Client: How does a binder hold a surface that is mostly greasy strand, with glycines that offer no side chain to grip and only a few charged or polar groups? That is the problem with this target, a GrlR family regulatory protein from Herbaspirillum, possibly a single domain of it. My starting binder is a nanobody.

Target sequence: MKDGFYKVAFHALQPGSGGVVVLRDGQVQGADPQFLYSGSLTQSGDNLSASLTIAGYVPGATSVFGTGGNKFQLQVTGKASGSGFQLSGNSPVPGQPPIQIHGTLIAQLPL

Starting nanobody sequence: QVQLQESGGGLVQAGGSLRLSCAASGNPFDLLLMGWYRQAPGKEREFVAAILPPSPTYYADSVKGRFTISRDNAKNTVYLQMNSLKPEDTAVYYCASMVSGYWGQGTQVTVSS

Consultant: Numbering here simply runs along each chain, without an antibody scheme. The structures, and every gain, loss or neutral result we discuss, are computer predictions, not measurements.

On the target, Phe5, Val20, Val22 and Ile106 lie in strands and form the greasy part, with Leu109 and Leu111 in a nearby loop. Gly19 and Gly30 leave open backbone, while Arg24 and Gln29 supply charge and polarity. In the starting model, the nanobody's first loop places Pro28, Phe29, Leu32 and Leu33 on this surface. Its second loop adds Leu52, Pro53, Pro54 and Tyr58, and framework residue Phe47 meets the target's Leu111.

Client: Take Tyr58, in the second loop. What does it do, and what happens with glutamate in place of Tyr58?

Consultant: Tyr58 lies against the target's Phe5 and Val22 and hydrogen-bonds to Gln29. The glutamate mutant is predicted to bind more tightly, so it becomes the running best. Glu58 forms a salt bridge with the target's Arg24 and still touches Phe5, along with Leu109. The likely reason is charge: an acid facing a base may be worth more here than the tyrosine's hydrogen bond.

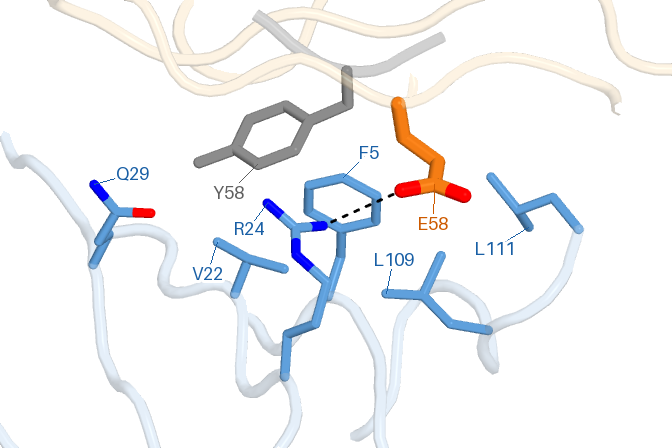
Glutamate in place of Tyr58, with the old side chain gray, the new one orange, and the target's Phe5, Val22, Arg24 and Gln29 among the residues in blue. Dashes in these pictures mark polar contacts in a single prediction; only those that persist from model to model count as bonds in the text.

Client: Next, the first loop: isoleucine in place of Pro28, which rests on the target's Pro33.

Consultant: This replacement is predicted to be severely damaging, and the running best stays as it was. The model gives no reliable placement for the mutant, so there are no new contacts to read. Both side chains are greasy, so polarity doesn't account for the loss, and the contacts leave it unexplained.

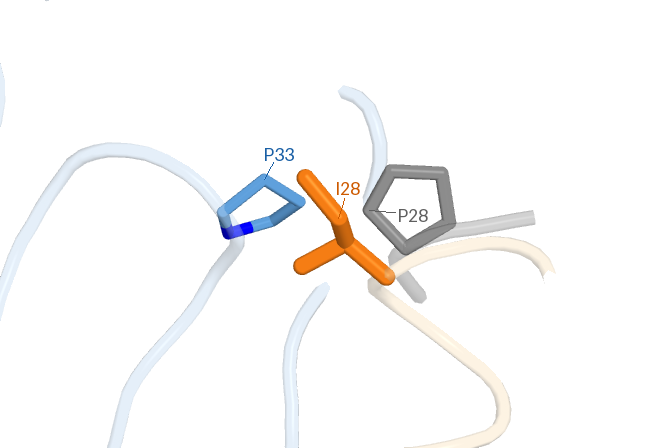
Isoleucine in place of Pro28, beside the target's Pro33.

Client: And isoleucine in place of Leu32, in the same loop?

Consultant: In the running best, Leu32 covers the target's Gly19, Val20, Ala31 and Asp32. The isoleucine mutant is expected to hurt binding, by a plain margin, and is not kept. Ile32 holds all four contacts and adds Pro33, but its neighbors suffer: Leu33 loses Ile106, and Leu52 loses Phe5 and Val22. As the two side chains are equally greasy, the difference is probably one of shape, felt by the residues around it.

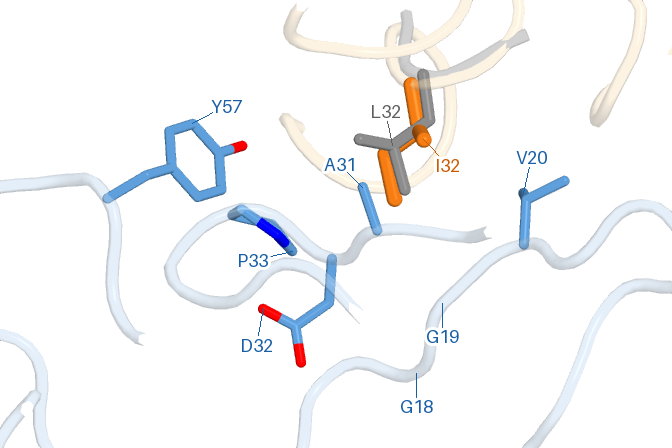
Isoleucine in place of Leu32, near the target's Gly19, Val20, Ala31, Asp32 and Pro33.

Client: What about methionine in place of Leu32, a longer and more flexible side chain?

Consultant: That mutant is predicted to bind far more weakly, so leucine stays. The binding arrangement can't be modelled with any confidence, which means that the contacts offer no explanation. All we learn is that another greasy side chain is not automatically a substitute for this leucine.

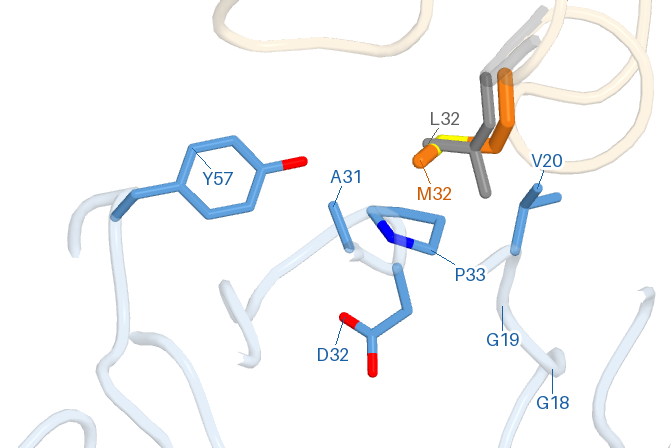
Methionine in place of Leu32, near the target's Gly19, Val20, Ala31 and Asp32.

Client: Now its neighbor, with tyrosine in place of Leu33.

Consultant: Leu33 sits among the target's Phe5, Val20 and Ile106, a wholly greasy setting. Tyrosine here is predicted to be strongly damaging, and the running best is unchanged. No dependable pose emerges. One plausible reason is that tyrosine is bulkier and brings a polar hydroxyl to a spot where leucine meets only greasy side chains.

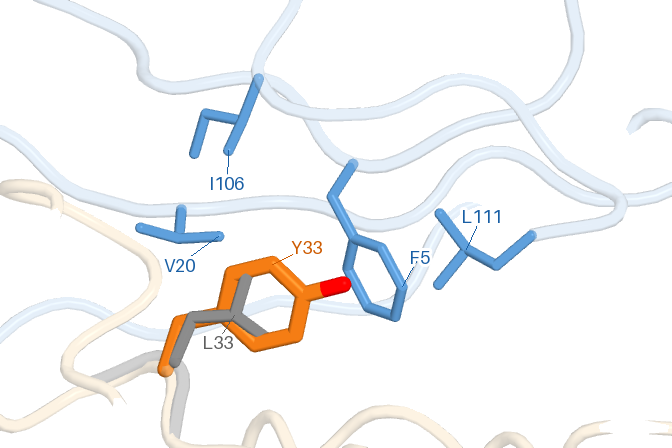
Tyrosine in place of Leu33, laid onto the earlier design's pose, with the target's Phe5, Val20, Ile106 and Leu111.

Client: The next mutant carries three replacements at once: threonine in place of Ser55 and phenylalanine in place of Pro56, both in the second loop, and arginine in place of Ser100 in the third.

Consultant: Beforehand, Pro56 touches the target's Gln29, while Ser55 and Ser100 have no steady contact. Together the three are expected to help, and all are carried into the running best. Phe56 now spreads over Phe5, Val22, Arg24 and Leu109, and its backbone hydrogen-bonds to Gln29. Thr55 also hydrogen-bonds to Gln29, through its backbone and through a further bond. Arg100 touches nothing steadily. The broad aromatic surface of Phe56 may well contribute, but the mutant can't divide the credit among the three.

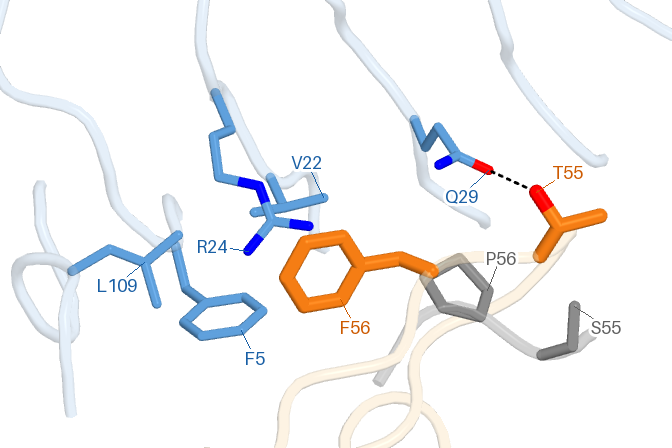
Phenylalanine in place of Pro56 and threonine in place of Ser55, with the target's Phe5, Val22, Arg24, Gln29 and Leu109.

Client: With those in place, does position 58 still behave the same way? Consider tyrosine in place of Glu58.

Consultant: Glu58 now holds its salt bridge with the target's Arg24 and touches Leu109. Going back to tyrosine is predicted to be very damaging, so glutamate remains. Tyr58 does regain Phe5, Val22 and the hydrogen bond to Gln29, and it lies against Arg24, but the salt bridge is gone. Losing that pairing of opposite charges is the likeliest reason, and it agrees with the earlier comparison at this position.

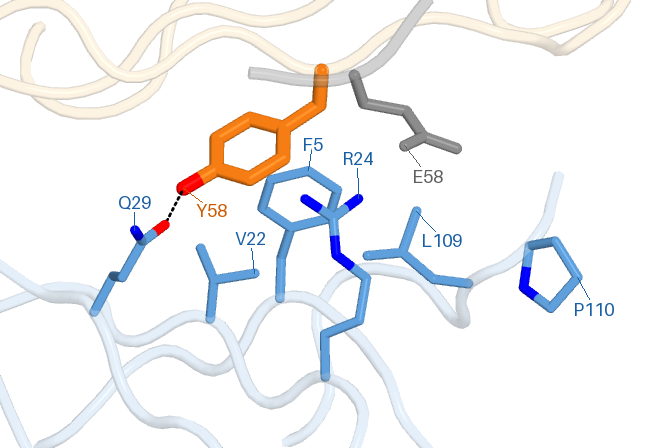
Tyrosine in place of Glu58, with the target's Phe5, Val22, Arg24 and Gln29 among the residues drawn.

Client: Then serine in place of Thr55, which hydrogen-bonds to Gln29?

Consultant: This one is predicted to be tolerated, with binding about the same, and threonine stays in the running best. Ser55 keeps both the backbone hydrogen bond and the other bond to the target's Gln29. Serine is smaller but similarly polar, which probably explains why so little changes.

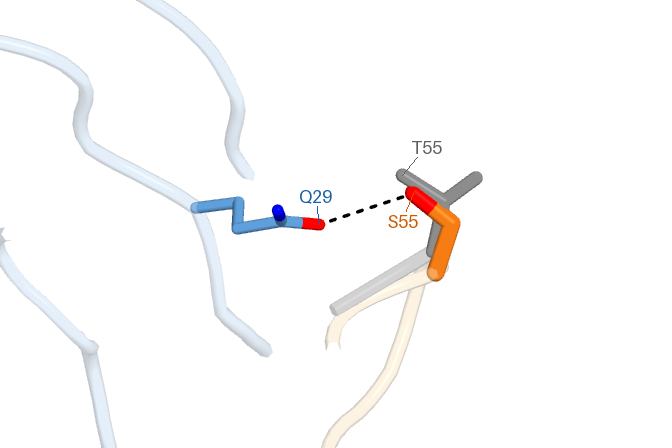
Serine in place of Thr55, facing the target's Gln29.

Client: Let's move to Leu52, in the middle of the second loop. What does glycine do there?

Consultant: Leu52 has the widest reach in the interface, touching the target's Phe5, Val20, Val21, Val22 and Gly30. Glycine in its place is predicted to weaken binding greatly, and it is not adopted. The mutant yields no trustworthy pose. The probable cause is simple: glycine has no side chain with which to cover that greasy strand.

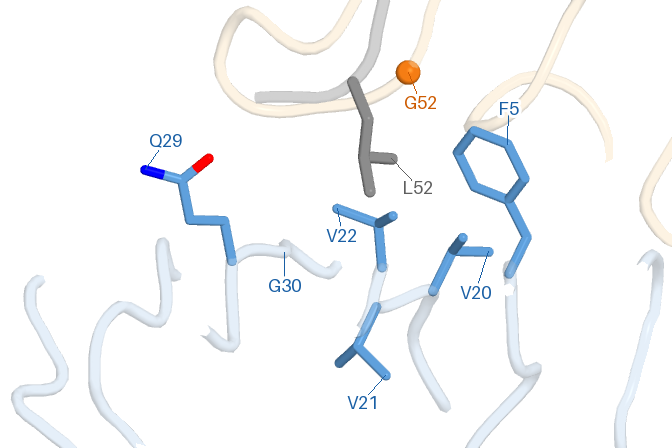
Glycine in place of Leu52, at the target's Phe5, Val20, Val21, Val22 and Gly30.

Client: And aspartate in place of Pro53, the next residue along?

Consultant: Pro53 rests on the target's Ala31, and its backbone hydrogen-bonds to the backbone of Gly30. The aspartate mutant is expected to hurt badly, so proline is retained. Its placement is too uncertain to give contacts. A negative charge is a poor match for the small greasy alanine that proline covers, which may be part of the reason.

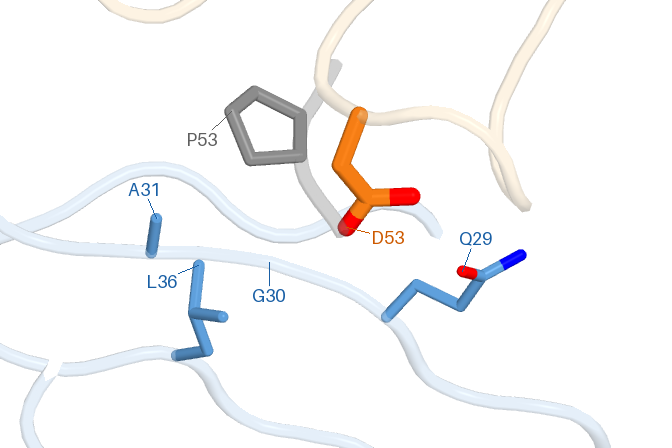
Aspartate in place of Pro53, laid onto the earlier design's pose, with the target's Gln29, Gly30, Ala31 and Leu36.

Client: Ala50 also belongs to the second loop. What does it contribute, and what does valine do in place of Ala50?

Consultant: Ala50 only grazes the target's Leu111. Valine is predicted to be advantageous, and this mutant becomes the running best. Val50 lies against both Phe5 and Leu111, and Leu33 again meets Ile106. There are costs elsewhere, as Pro53 loses its backbone bond to Gly30, and Phe56 and Glu58 both lose Leu109. The gain probably comes from valine's modest extra greasy bulk.

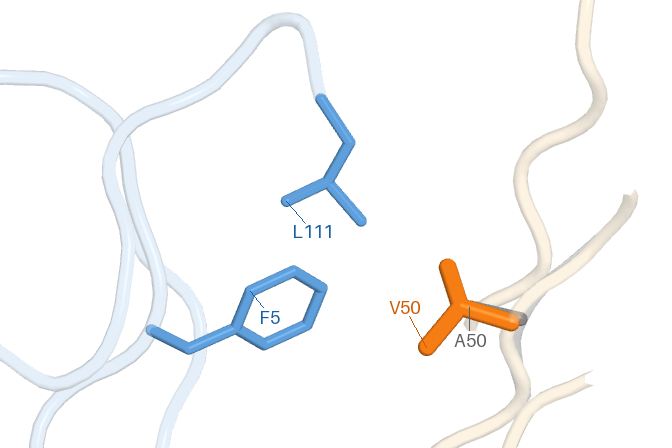
Valine in place of Ala50, between the target's Phe5 and Leu111.

Client: Back to Leu52, now with isoleucine, which is just as greasy.

Consultant: Leu52 still covers the target's Phe5, Val20, Val21, Val22 and Gly30. Despite the similarity, the isoleucine mutant is predicted to bind much more weakly, and leucine stays. Ile52 keeps only Val20, and contacts made by Phe29, Leu32 and Pro54 thin out too. With size and greasiness matched, the different shape of the side chain is the likely culprit.

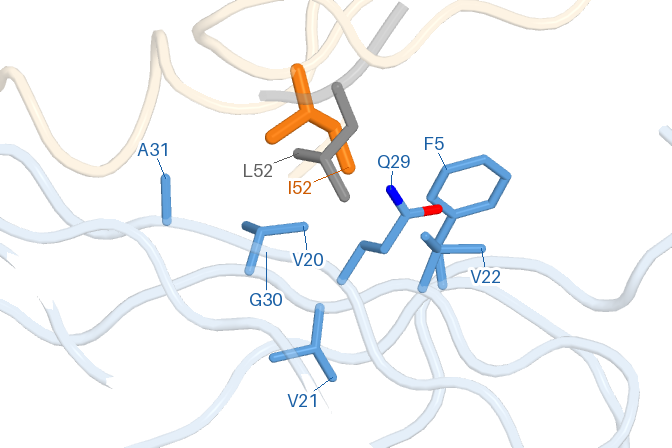
Isoleucine in place of Leu52, with the target's Phe5, Val20, Val21, Val22 and Gly30 among the residues drawn.

Client: Another triple mutant: phenylalanine in place of Leu32, arginine in place of Leu52 and leucine in place of Pro53.

Consultant: Leu32 covers the target's Gly19, Val20, Ala31 and Asp32, Leu52 has the broad strand contacts just described, and Pro53 touches Ala31. The combination is predicted to be heavily damaging, and none of it is kept. No confident arrangement comes out of the model. Arginine's charge would suit the greasy strand poorly, but with three changes made together, the loss can't be pinned on any one.

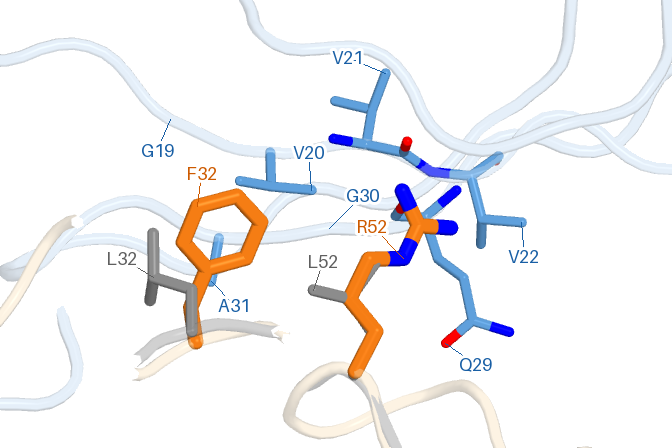
Arginine in place of Leu52 and phenylalanine in place of Leu32, laid onto the earlier design's pose, with the target's Gly19, Val20, Val22, Gly30 and Ala31 among the residues drawn.

Client: What if Leu32 alone changes, to tyrosine?

Consultant: Tyrosine there is expected to hurt substantially, so the running best stands. Tyr32 touches the target's Ala31, Asp32 and Pro33, and its side chain hydrogen-bonds to the backbone of Asp32. However, it gives up Gly19 and Val20, and Leu33 loses both Val20 and Ile106. The new polar contact apparently doesn't repay the lost greasy ones.

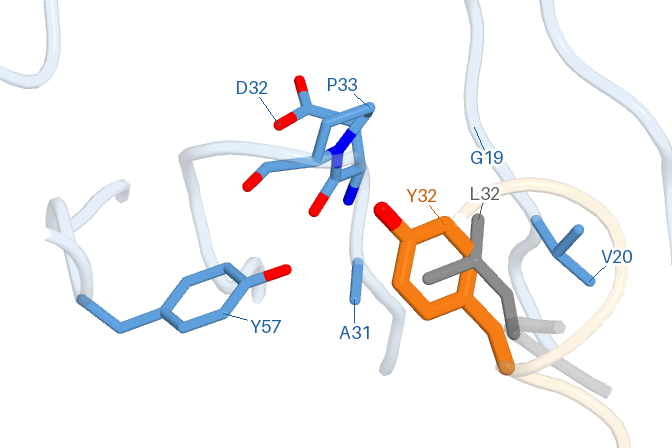
Tyrosine in place of Leu32, near the target's Gly19, Val20, Ala31, Asp32 and Pro33.

Client: Position 50 now holds valine, against Phe5 and Leu111. How does isoleucine in place of Val50 fare?

Consultant: It is predicted to bind more weakly, a plain loss though not a drastic one, and valine remains. Ile50 touches the same two target residues, but Val99, in the nanobody's third loop, loses its contact with Ile106. Perhaps the added bulk is slightly too much for the space.

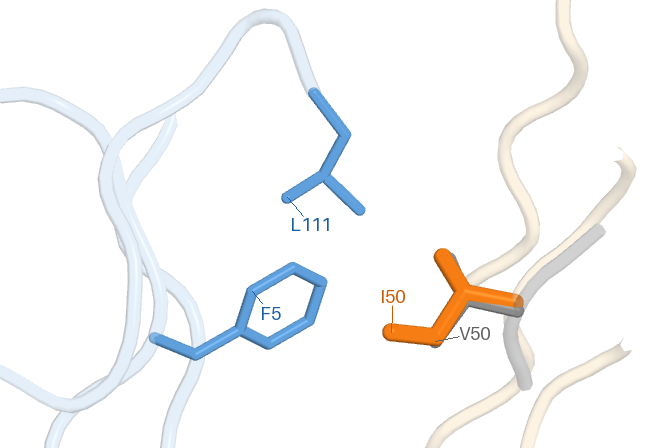
Isoleucine in place of Val50, with the target's Phe5 and Leu111.

Client: And glutamine in place of Thr55, a longer polar side chain?

Consultant: Thr55 still makes its two kinds of hydrogen bond to the target's Gln29. The glutamine mutant is predicted to be tolerated, neither better nor worse to any clear degree, and threonine is kept. Gln55 retains only the backbone bond, and Val99 loses Ile106. That backbone bond doesn't depend on the side chain, which may be why the swap matters little.

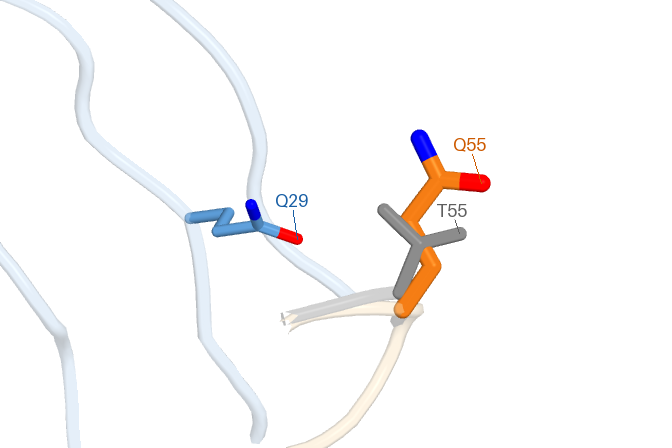
Glutamine in place of Thr55, facing the target's Gln29.

Client: One more at position 52: threonine in place of Leu52, which still spans Phe5, the three valines and Gly30.

Consultant: Threonine is predicted to be highly damaging, and leucine stays. Thr52 scarcely reaches the target's Val20 and Val22, and nearby contacts from Phe29, Leu32 and Pro54 are lost as well. Threonine is shorter and more polar than leucine, so it likely covers this greasy surface poorly.

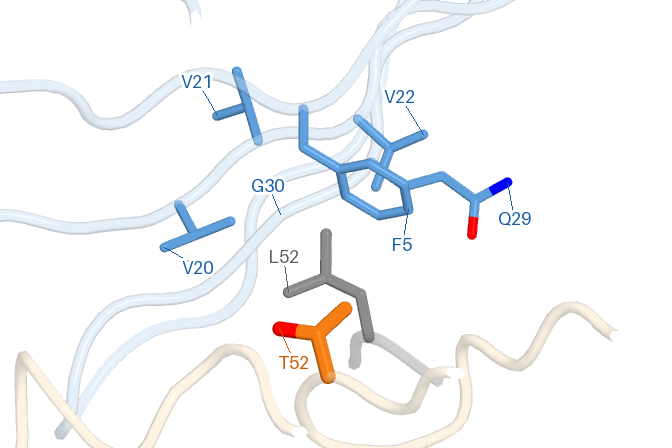
Threonine in place of Leu52, at the target's Phe5, Val20, Val21, Val22 and Gly30.

Client: So where does the running best end up?

Consultant: It carries five replacements relative to the start: valine at 50, threonine at 55, phenylalanine at 56, glutamate at 58 and arginine at 100. It is predicted to bind far more tightly than the starting nanobody, and its modelled interface is confident.

Final nanobody sequence: QVQLQESGGGLVQAGGSLRLSCAASGNPFDLLLMGWYRQAPGKEREFVAVILPPTFTEYADSVKGRFTISRDNAKNTVYLQMNSLKPEDTAVYYCASMVRGYWGQGTQVTVSS

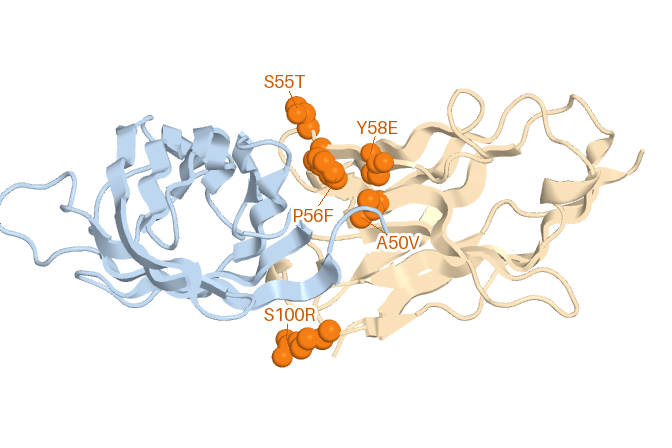
The whole final complex, with the target in pale blue, the nanobody in pale orange, and the side chains that differ from the start as orange spheres.

Client: What, then, does this target want from a binder?

Consultant: The predictions favor a close-fitting greasy core with one well-placed acid at its edge. Leu52 is central, spread over the target's Phe5, Val20 to Val22 and Gly30. Glycine, isoleucine and threonine each do far worse there, so both reach and shape seem to matter. Leu32 is similarly particular: isoleucine costs something, while methionine and tyrosine cost much more. At 33, leucine is strongly favored over tyrosine among Phe5, Val20 and Ile106.

Position 50 wants a middle size, with valine favored over both alanine and isoleucine against Phe5 and Leu111. Position 58 wants glutamate to pair with Arg24, and tyrosine falls short in both comparisons, even with its hydrogen bond to Gln29.

Keep proline at 28 and 53, where isoleucine and aspartate respectively are predicted to be very damaging, though the contacts don't fully say why. Position 55 is forgiving: threonine, serine and glutamine come out about equal, and all keep the backbone bond to Gln29. Phenylalanine at 56 looks useful for its wide contact, but it arrived with two other changes and was never tested alone. Arginine at 100 came in the same way and touches nothing steadily, so its value is open.

What to avoid, on these predictions, is trading the leucines at 32, 33 and 52 for polar or differently shaped side chains, or giving up the charge pairing with Arg24 for a neutral hydrogen bond.